The target was a TFIIS-type domain-containing protein from Bacillota, possibly a single domain of it.

Target sequence: MEVTDFKALQKWAELPKNIQELIVKNVFCPDCGMTTIVRYTLHNDKAGIVLKGKCKKCGHDVARFVEDE

The binder began as this antibody Fv: VH: QVQLQESGPGLVAPSQSLSITCTVSGFSLTSYIVNWVRQPPGKGLEWLGMIWKDDLTFYNSALKSRLSISKDNSKSQVFLKMNSLHTDDTARYYCARELRLIFKYWGQGTTLTVSS VL: DIVLTQSPASLSASVGETVTITCRASGNIDNLLAWYQQKQGKSPQLLVYYASNLADGVPSRFSGSGSGTQYSLKINSLQPEDFGSYYCQHNNVARSTFGGGTKLEIK

Predicted structure:
């Protein structure tokens, strides 16, 4: 798992691991529907974090926005 | 403060169309998912659909052919449109902001009555 | 689509009693389940998220538990302000569903 943004890593690390797992397993793939994101990188955003990676089922590029409180 | 407020026509005749507006404040529609939920009088909550920050939409499968959700980010408004209204569509309509798969913030709701 | 079966549909209890409301999912939902309280004439309010996490400001007499397809909300030492309706909810990024609700009446 590669990290591309230190601020994004800090925000991500503040979430409990069980919540991180729930988020990673709940990603939308246009081809597969609900999927797990794999091989993702973390990107800081003004209102949260963006995970960018691949669909576990088909390898399509997928992203998951994780909102700040 | 995060706030959502629904507004709509109040009373509509059967077979007509509905448009309800959710006006939001304290957050940007470019960053959060908004959901629509309704509750008929004396009954439970029914999810209608959602709109993502990038305008992707998902709908309750039983109602999908009649529903449309859109938004205007610059006006901080989300729109619910429903066609071919029945008296069964009489309900209180809510919008809710999602936070990490949870409906943490809800509007107060607006009542729609569908009657001749 | 996941269907949530909530029971009981209604419940009467006295102040000080402990009550349990159940929510059964038609398939495994991996703890993606929330509980909401709705008082008469008001919007729903979040009580529990991810099956067992209390929302901020919720009294510790509320607790959620469960896994897989079986989930529960427990209210210890029932207070007068706890009357109202309770709903379970499963939400994922593309679909959401609510249980049928439980009306809790306090004597």
């Amino acid at each position: 798992m590669e990290v591309t943004d230190f601020k994004a890593l800090q925000k991500w690390a503040e979430l409990p691991k069980n919540i991180q797992e729930l988020i990673v397993k709940n990603v939308f793939c246009p081809d597969c529907g609900m999927t797990t994101i794999v091989r993702y990188t973390l990107h800081n955003d003004k209102a949260g974090i963006v995970l960018k990676g691949k669909c576990k089922k088909c390898g399509h590029d997928v992203a998951r926005f994780v909102e700040d409180e | 403060q995060v706030q959502l407020q629904e507004s709509g026509p109040g009373l509509v005749a059967p077979s007509q169309s509905l448009s309800i507006t959710c006006t939001v404040s304290g957050f940007s529609l470019t960053s959060y998912i908004v959901n629509w939920v309704r509750q008929p009088p004396g009954k439970g909550l029914e999810w209608l659909g959602m709109i993502w920050k990038d305008d992707l939409t998902f709908y309750n499968s039983a109602l999908k052919s009649r529903l449309s959700i859109s938004k205007d980010n610059s006006k901080s408004q989300v729109f619910l449109k429903m066609n071919s209204l029945h008296t069964d569509d009489t309900a209180r309509y809510y919008c809710a902001r999602e936070l990490r798969l949870i409906f943490k913030y809800w509007g107060q709701g607006t009542t729609l009555t569908v009657s001749s | 689509d996941i269907v949530l079966t909530q029971s009981p549909a209604s419940l009467s209890a006295s102040v000080g009693e402990t009550v349990t409301i159940t929510c059964r999912a038609s398939g495994n939902i991996d703890n993606l389940l929330a509980w909401y309280q709705q008082k008469q004439g008001k919007s729903p309010q979040l009580l529990v998220y991810y099956a067992s996490n209390l929302a901020d400001g919720v009294p510790s007499r509320f607790s959620g538990s469960g896994s897989g397809t079986q989930y529960s909300l427990k209210i210890n030492s029932l207070q007068p302000e706890d009357f109202g309706s309770y709903y379970c909810q499963h939400n994922n990024v593309a679909r959401s569903t609510f249980g049928g609700g439980t009306k809790l009446e306090i004597k």

The site on the target included helical I19 and L22, strand residues F28, M34 and R64 through E67, and loops carrying N26, D45 through A47, D68 and E69. Binder residues are marked HC (heavy chain) or LC (light chain), and unmarked residues belong to the target. Numbering runs sequentially along each chain and follows no antibody scheme. Every structure and outcome was computed, and nothing was measured. Each step was compared with the reference, meaning the best design up to that point.

Step 1 paired HC S31G with HC F58L. The serine had grazed A47, F65 and E67, while the phenylalanine lay against F28. For the binder carrying both mutations, predicted association was disfavored relative to the reference. The glycine brushed only F65, the leucine found no lasting contact, and HC W52 and HC K53 came away from F28 and F65, respectively. Either mutation could have loosened this aromatic patch.

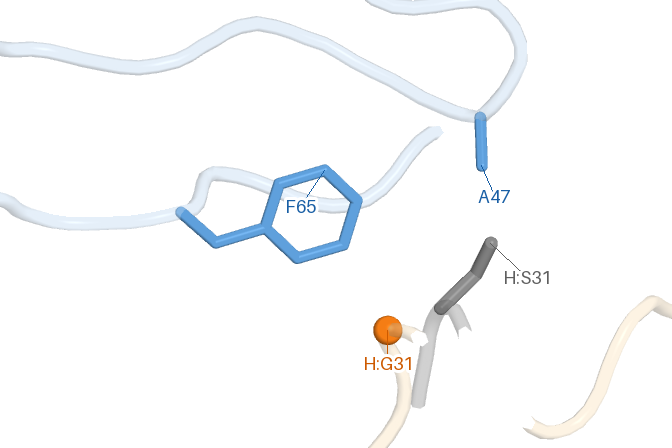
HC S31G beside target A47 and F65, with the old side chain in gray, the new in orange and target residues in blue. Here and below, any dashes link polar atoms that lie close in one sampled model; the text counts only contacts that most of the models share.

Step 2 tried HC F58I alone, again replacing the ring that met F28. In terms of predicted binding, it was a setback from the reference. Isoleucine did not hold on to F28, suggesting that hydrophobicity was insufficient without the reach and flat face of a ring.

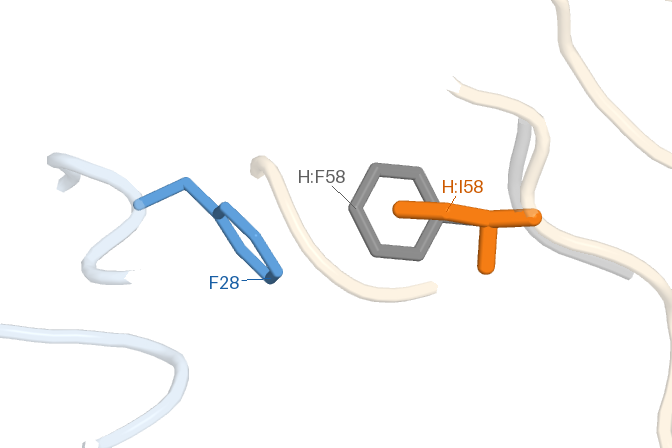
HC F58I beside target F28.

Step 3 combined HC S31M, at the serine skimming A47, F65 and E67, with LC L32Q, at a leucine resting on L22. The pair seemed to leave predicted affinity much lower. Methionine settled against A47, and glutamine kept L22 while hydrogen bonding to N26. However, HC R100 lost its backbone hydrogen bond to E67, and HC K104 its salt bridge to E69. The local gains may have come at the cost of alignment along the target's acidic end.

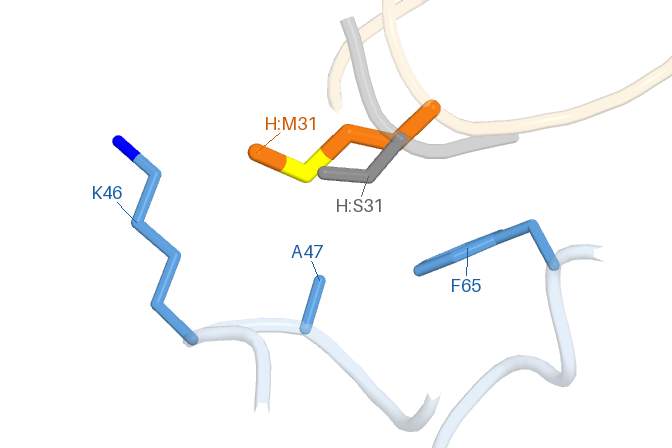
HC S31M with target K46, A47 and F65.

Step 4 introduced HC F58T, HC E98Y and HC R100H. The phenylalanine had met F28, the glutamate had grazed E67, and the arginine had lain along V66 and E67, hydrogen bonding with the latter. Under this variant, interaction was expected to be strongly disfavored. No reliable bound arrangement emerged, so contacts could not assign blame, though altering the partners of both F28 and E67 plausibly removed too much support.

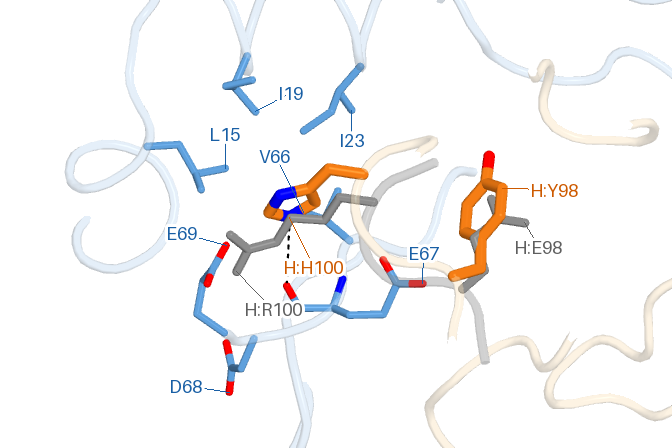
HC R100H and HC E98Y with target residues including I19, I23, V66 and E67.

Step 5 made HC K104Y, replacing a lysine that formed a salt bridge with E69. This yielded a binder predicted to be about equivalent to the reference, and it was not adopted. Tyrosine made no persistent contact, so the bridge appeared dispensable, as charge pairs competing with water often are.

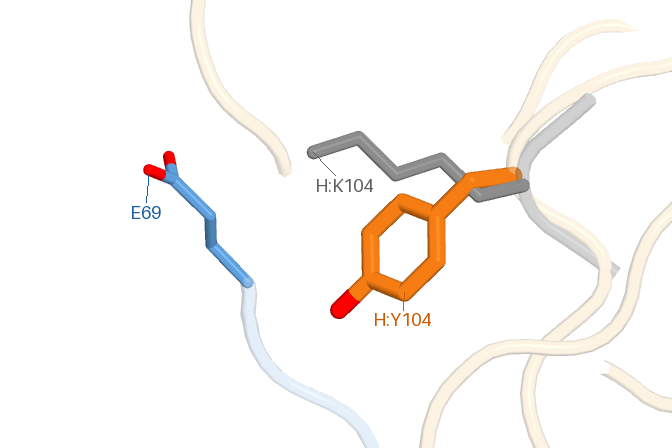
HC K104Y with target E69.

Step 6 brought together HC L101Y, LC Y50D and LC V93P. The leucine had touched N26, the tyrosine I19 and L22, and the valine N26, F28 and M34. Modeling suggested that the binder lost a great deal of affinity. Its placement became too uncertain to read contacts. A charge facing hydrophobic residues, a proline constraining a loop and a bulkier ring near N26 were all possible causes.

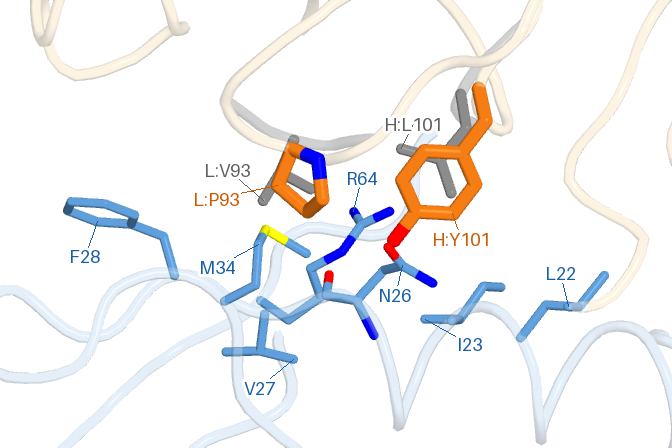
LC V93P and HC L101Y, laid onto the earlier design's pose, near target N26, F28 and M34.

Step 7 applied HC Y32R, HC F58D and LC N92L. The tyrosine had leaned on E67 and hydrogen bonded to the D68 backbone, while the phenylalanine met F28 and the asparagine M34. For this binder, computed association was heavily disfavored relative to the reference. The complex could not be modeled with confidence. Losing the ring beside F28 probably contributed, but the mutations' effects could not be separated.

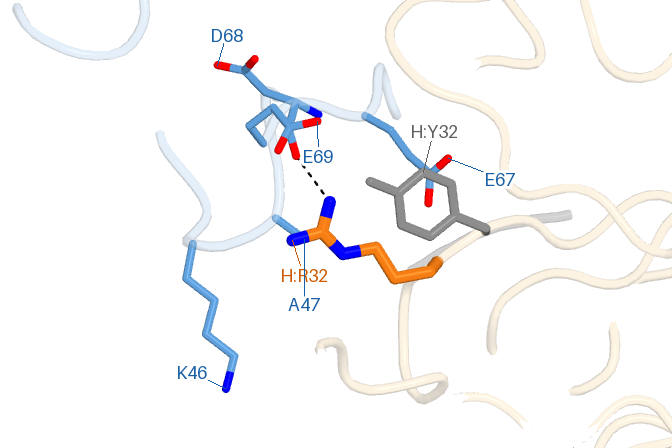
HC Y32R with target K46, A47 and E67 through E69.

Step 8 joined HC K53P, where lysine rested on F65, with HC L99I, where leucine touched E67 and E69. In predicted binding, this was neither a clear gain nor a clear loss, and the reference stayed. Proline left F65, and isoleucine kept only E69. The lost contacts perhaps mattered little, unless the mutations offset each other.

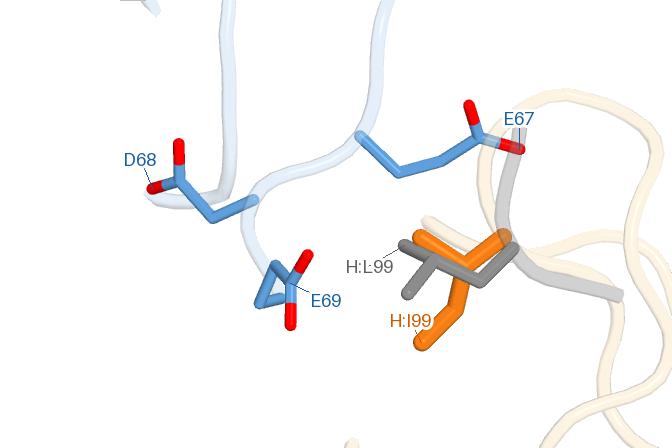
HC L99I with target E67, D68 and E69.

Step 9 returned to the ring against F28 with HC F58S. It seemed to leave modeled affinity lower. Serine made no stable contact and HC L56 also slipped off F28, although LC V93 picked up R64. As with isoleucine, the missing aromatic surface was the likely cause.

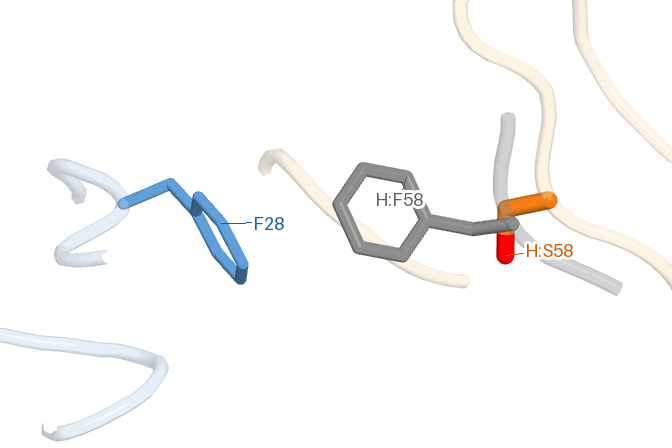
HC F58S beside target F28.

Step 10 combined HC K53R, at the lysine on F65, with HC F103I, at a position without regular target contact. Under this variant, interaction was predicted to be favored, and it replaced the starting design as the reference. Arginine stayed against F65, isoleucine remained out of contact, and the bridge from HC K104 to E69 disappeared. Arginine's flat, charged tip may have suited F65 and nearby D45, but an indirect effect of the isoleucine was also possible.

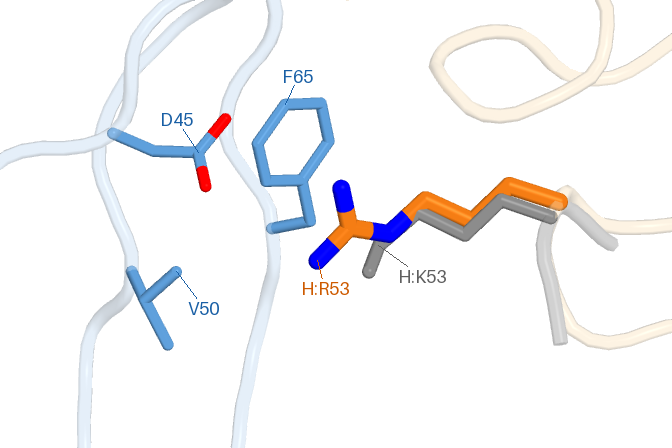
HC K53R with target D45, V50 and F65.

Step 11 added HC T30K, HC S31Y and HC L101T. The threonine had lacked a consistent partner, the serine had skimmed A47, F65 and E67, and the leucine had pressed on N26. Together they yielded a binder predicted to be tighter, which became the reference. Lysine stayed clear of the target, tyrosine lay against K46 and A47, and the new threonine only brushed N26 and R64. Meanwhile, LC L32 reached N26, and the LC V93 backbone hydrogen bonded to it. The ring may have added useful surface while the smaller threonine let the LC approach, though neither was tested alone.

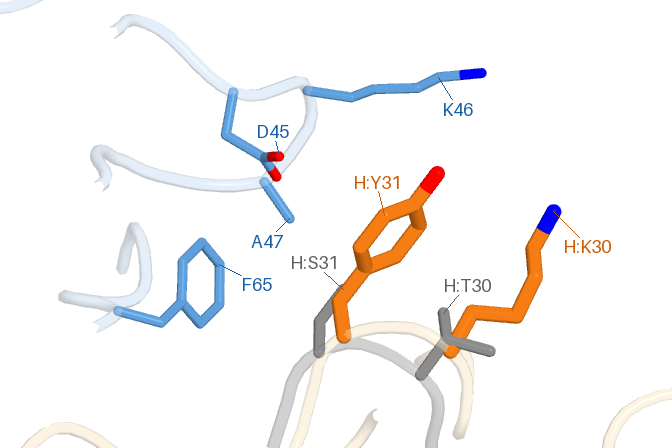
HC S31Y and HC T30K with target D45, K46, A47 and F65.

Step 12 tried LC N31V and LC V93I. The asparagine had grazed L22, while the valine had nestled among N26, V27, M34 and R64, with its backbone bonded to N26. Modeling suggested that the binder lost affinity, and both mutations were dropped. LC V31 sat against L22, but LC I93 kept only R64 and lost the hydrogen bond. Its extra carbon may have been too much for a snug space.

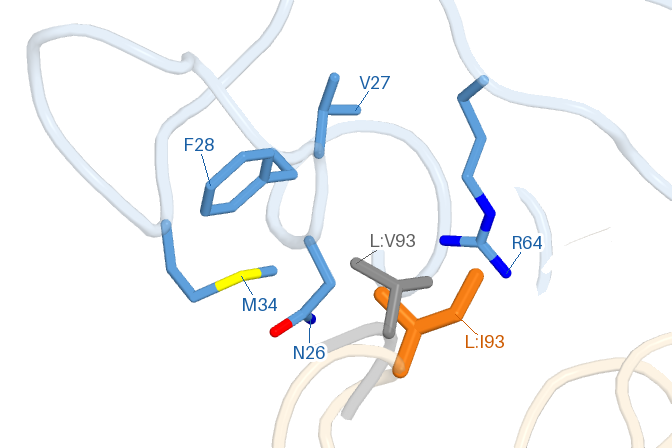
LC V93I among target N26, V27, F28, M34 and R64.

Step 13 made LC D30S, at an aspartate that only just reached L22. For this binder, predicted association was disfavored relative to the reference, which was kept. Serine touched L22 just as lightly. Elsewhere, HC Y32 gained contact with A47 and HC R100 with E67, but LC V93 lost both its packing and its hydrogen bond at N26. The aspartate may have helped position the LC loops.

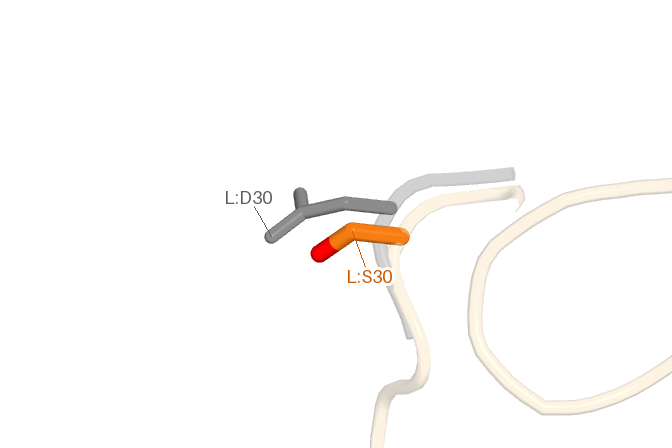
LC D30S, with no target residue close enough to be drawn.

Step 14 introduced HC I33T, at an isoleucine with no sustained target contact. In predicted binding, it improved on the reference and took its place. Threonine also stayed off the target, but HC Y32 reached A47, HC T101 hydrogen bonded to N26, and HC K104 took over a salt bridge to E69 from HC R100. A smaller, more polar residue perhaps allowed neighboring loops to settle differently.

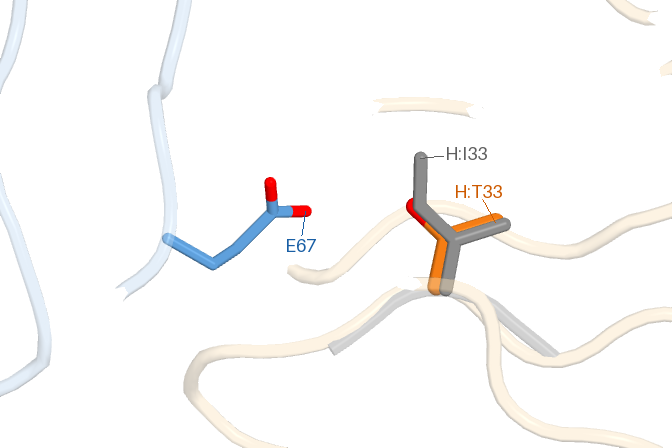
HC I33T with target E67.

Step 15 tested LC Y50M, replacing the ring that covered I19 and L22. It appeared to leave computed affinity lower and was not kept. Methionine still touched both residues, but the contacts gained in step 14 vanished and E69 paired with HC R100 again. The rigid ring may have steadied the binder's orientation better than a flexible chain.

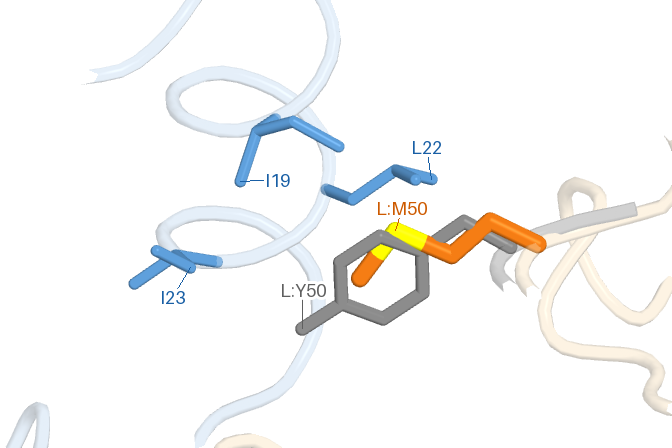
LC Y50M with target I19, L22 and I23.

The best design came from step 14 and carried HC T30K, HC S31Y, HC I33T, HC K53R, HC L101T and HC F103I, with the LC unchanged. It was predicted to bind far better than the start, with a confidently modeled interface.

Final sequence: VH: QVQLQESGPGLVAPSQSLSITCTVSGFSLKYYTVNWVRQPPGKGLEWLGMIWRDDLTFYNSALKSRLSISKDNSKSQVFLKMNSLHTDDTARYYCARELRTIIKYWGQGTTLTVSS VL: DIVLTQSPASLSASVGETVTITCRASGNIDNLLAWYQQKQGKSPQLLVYYASNLADGVPSRFSGSGSGTQYSLKINSLQPEDFGSYYCQHNNVARSTFGGGTKLEIK

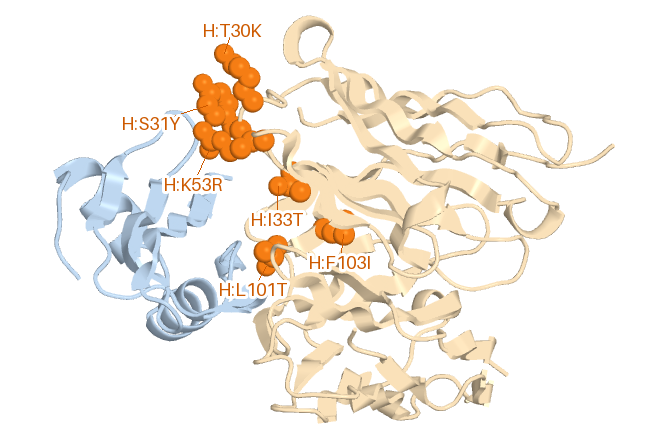
The whole final complex, with the target in pale blue, the binder in pale orange and side chains that differ from the start as orange spheres.

The predictions favored aromatic rings at HC 58 against F28 and at LC 50 against I19 and L22. Along the acidic end, the best design retained HC Y32 and HC R100, hydrogen bonded to the target backbone, whereas the HC K104 salt bridge seemed optional. Around N26, the favored arrangement combined LC L32, a compact LC V93 and a small, polar HC T101. Near the D45 loop, it placed HC Y31 on K46 and A47, while HC R53 lay on F65 and formed a salt bridge with D45, although these choices were tested only alongside other mutations. Behind the main contacts, the models preferred threonine at HC 33 and aspartate at LC 30. They argued against giving up the rings at HC 58 and LC 50, and against mutations that added local contacts while costing the backbone hydrogen bonds to N26 or E67.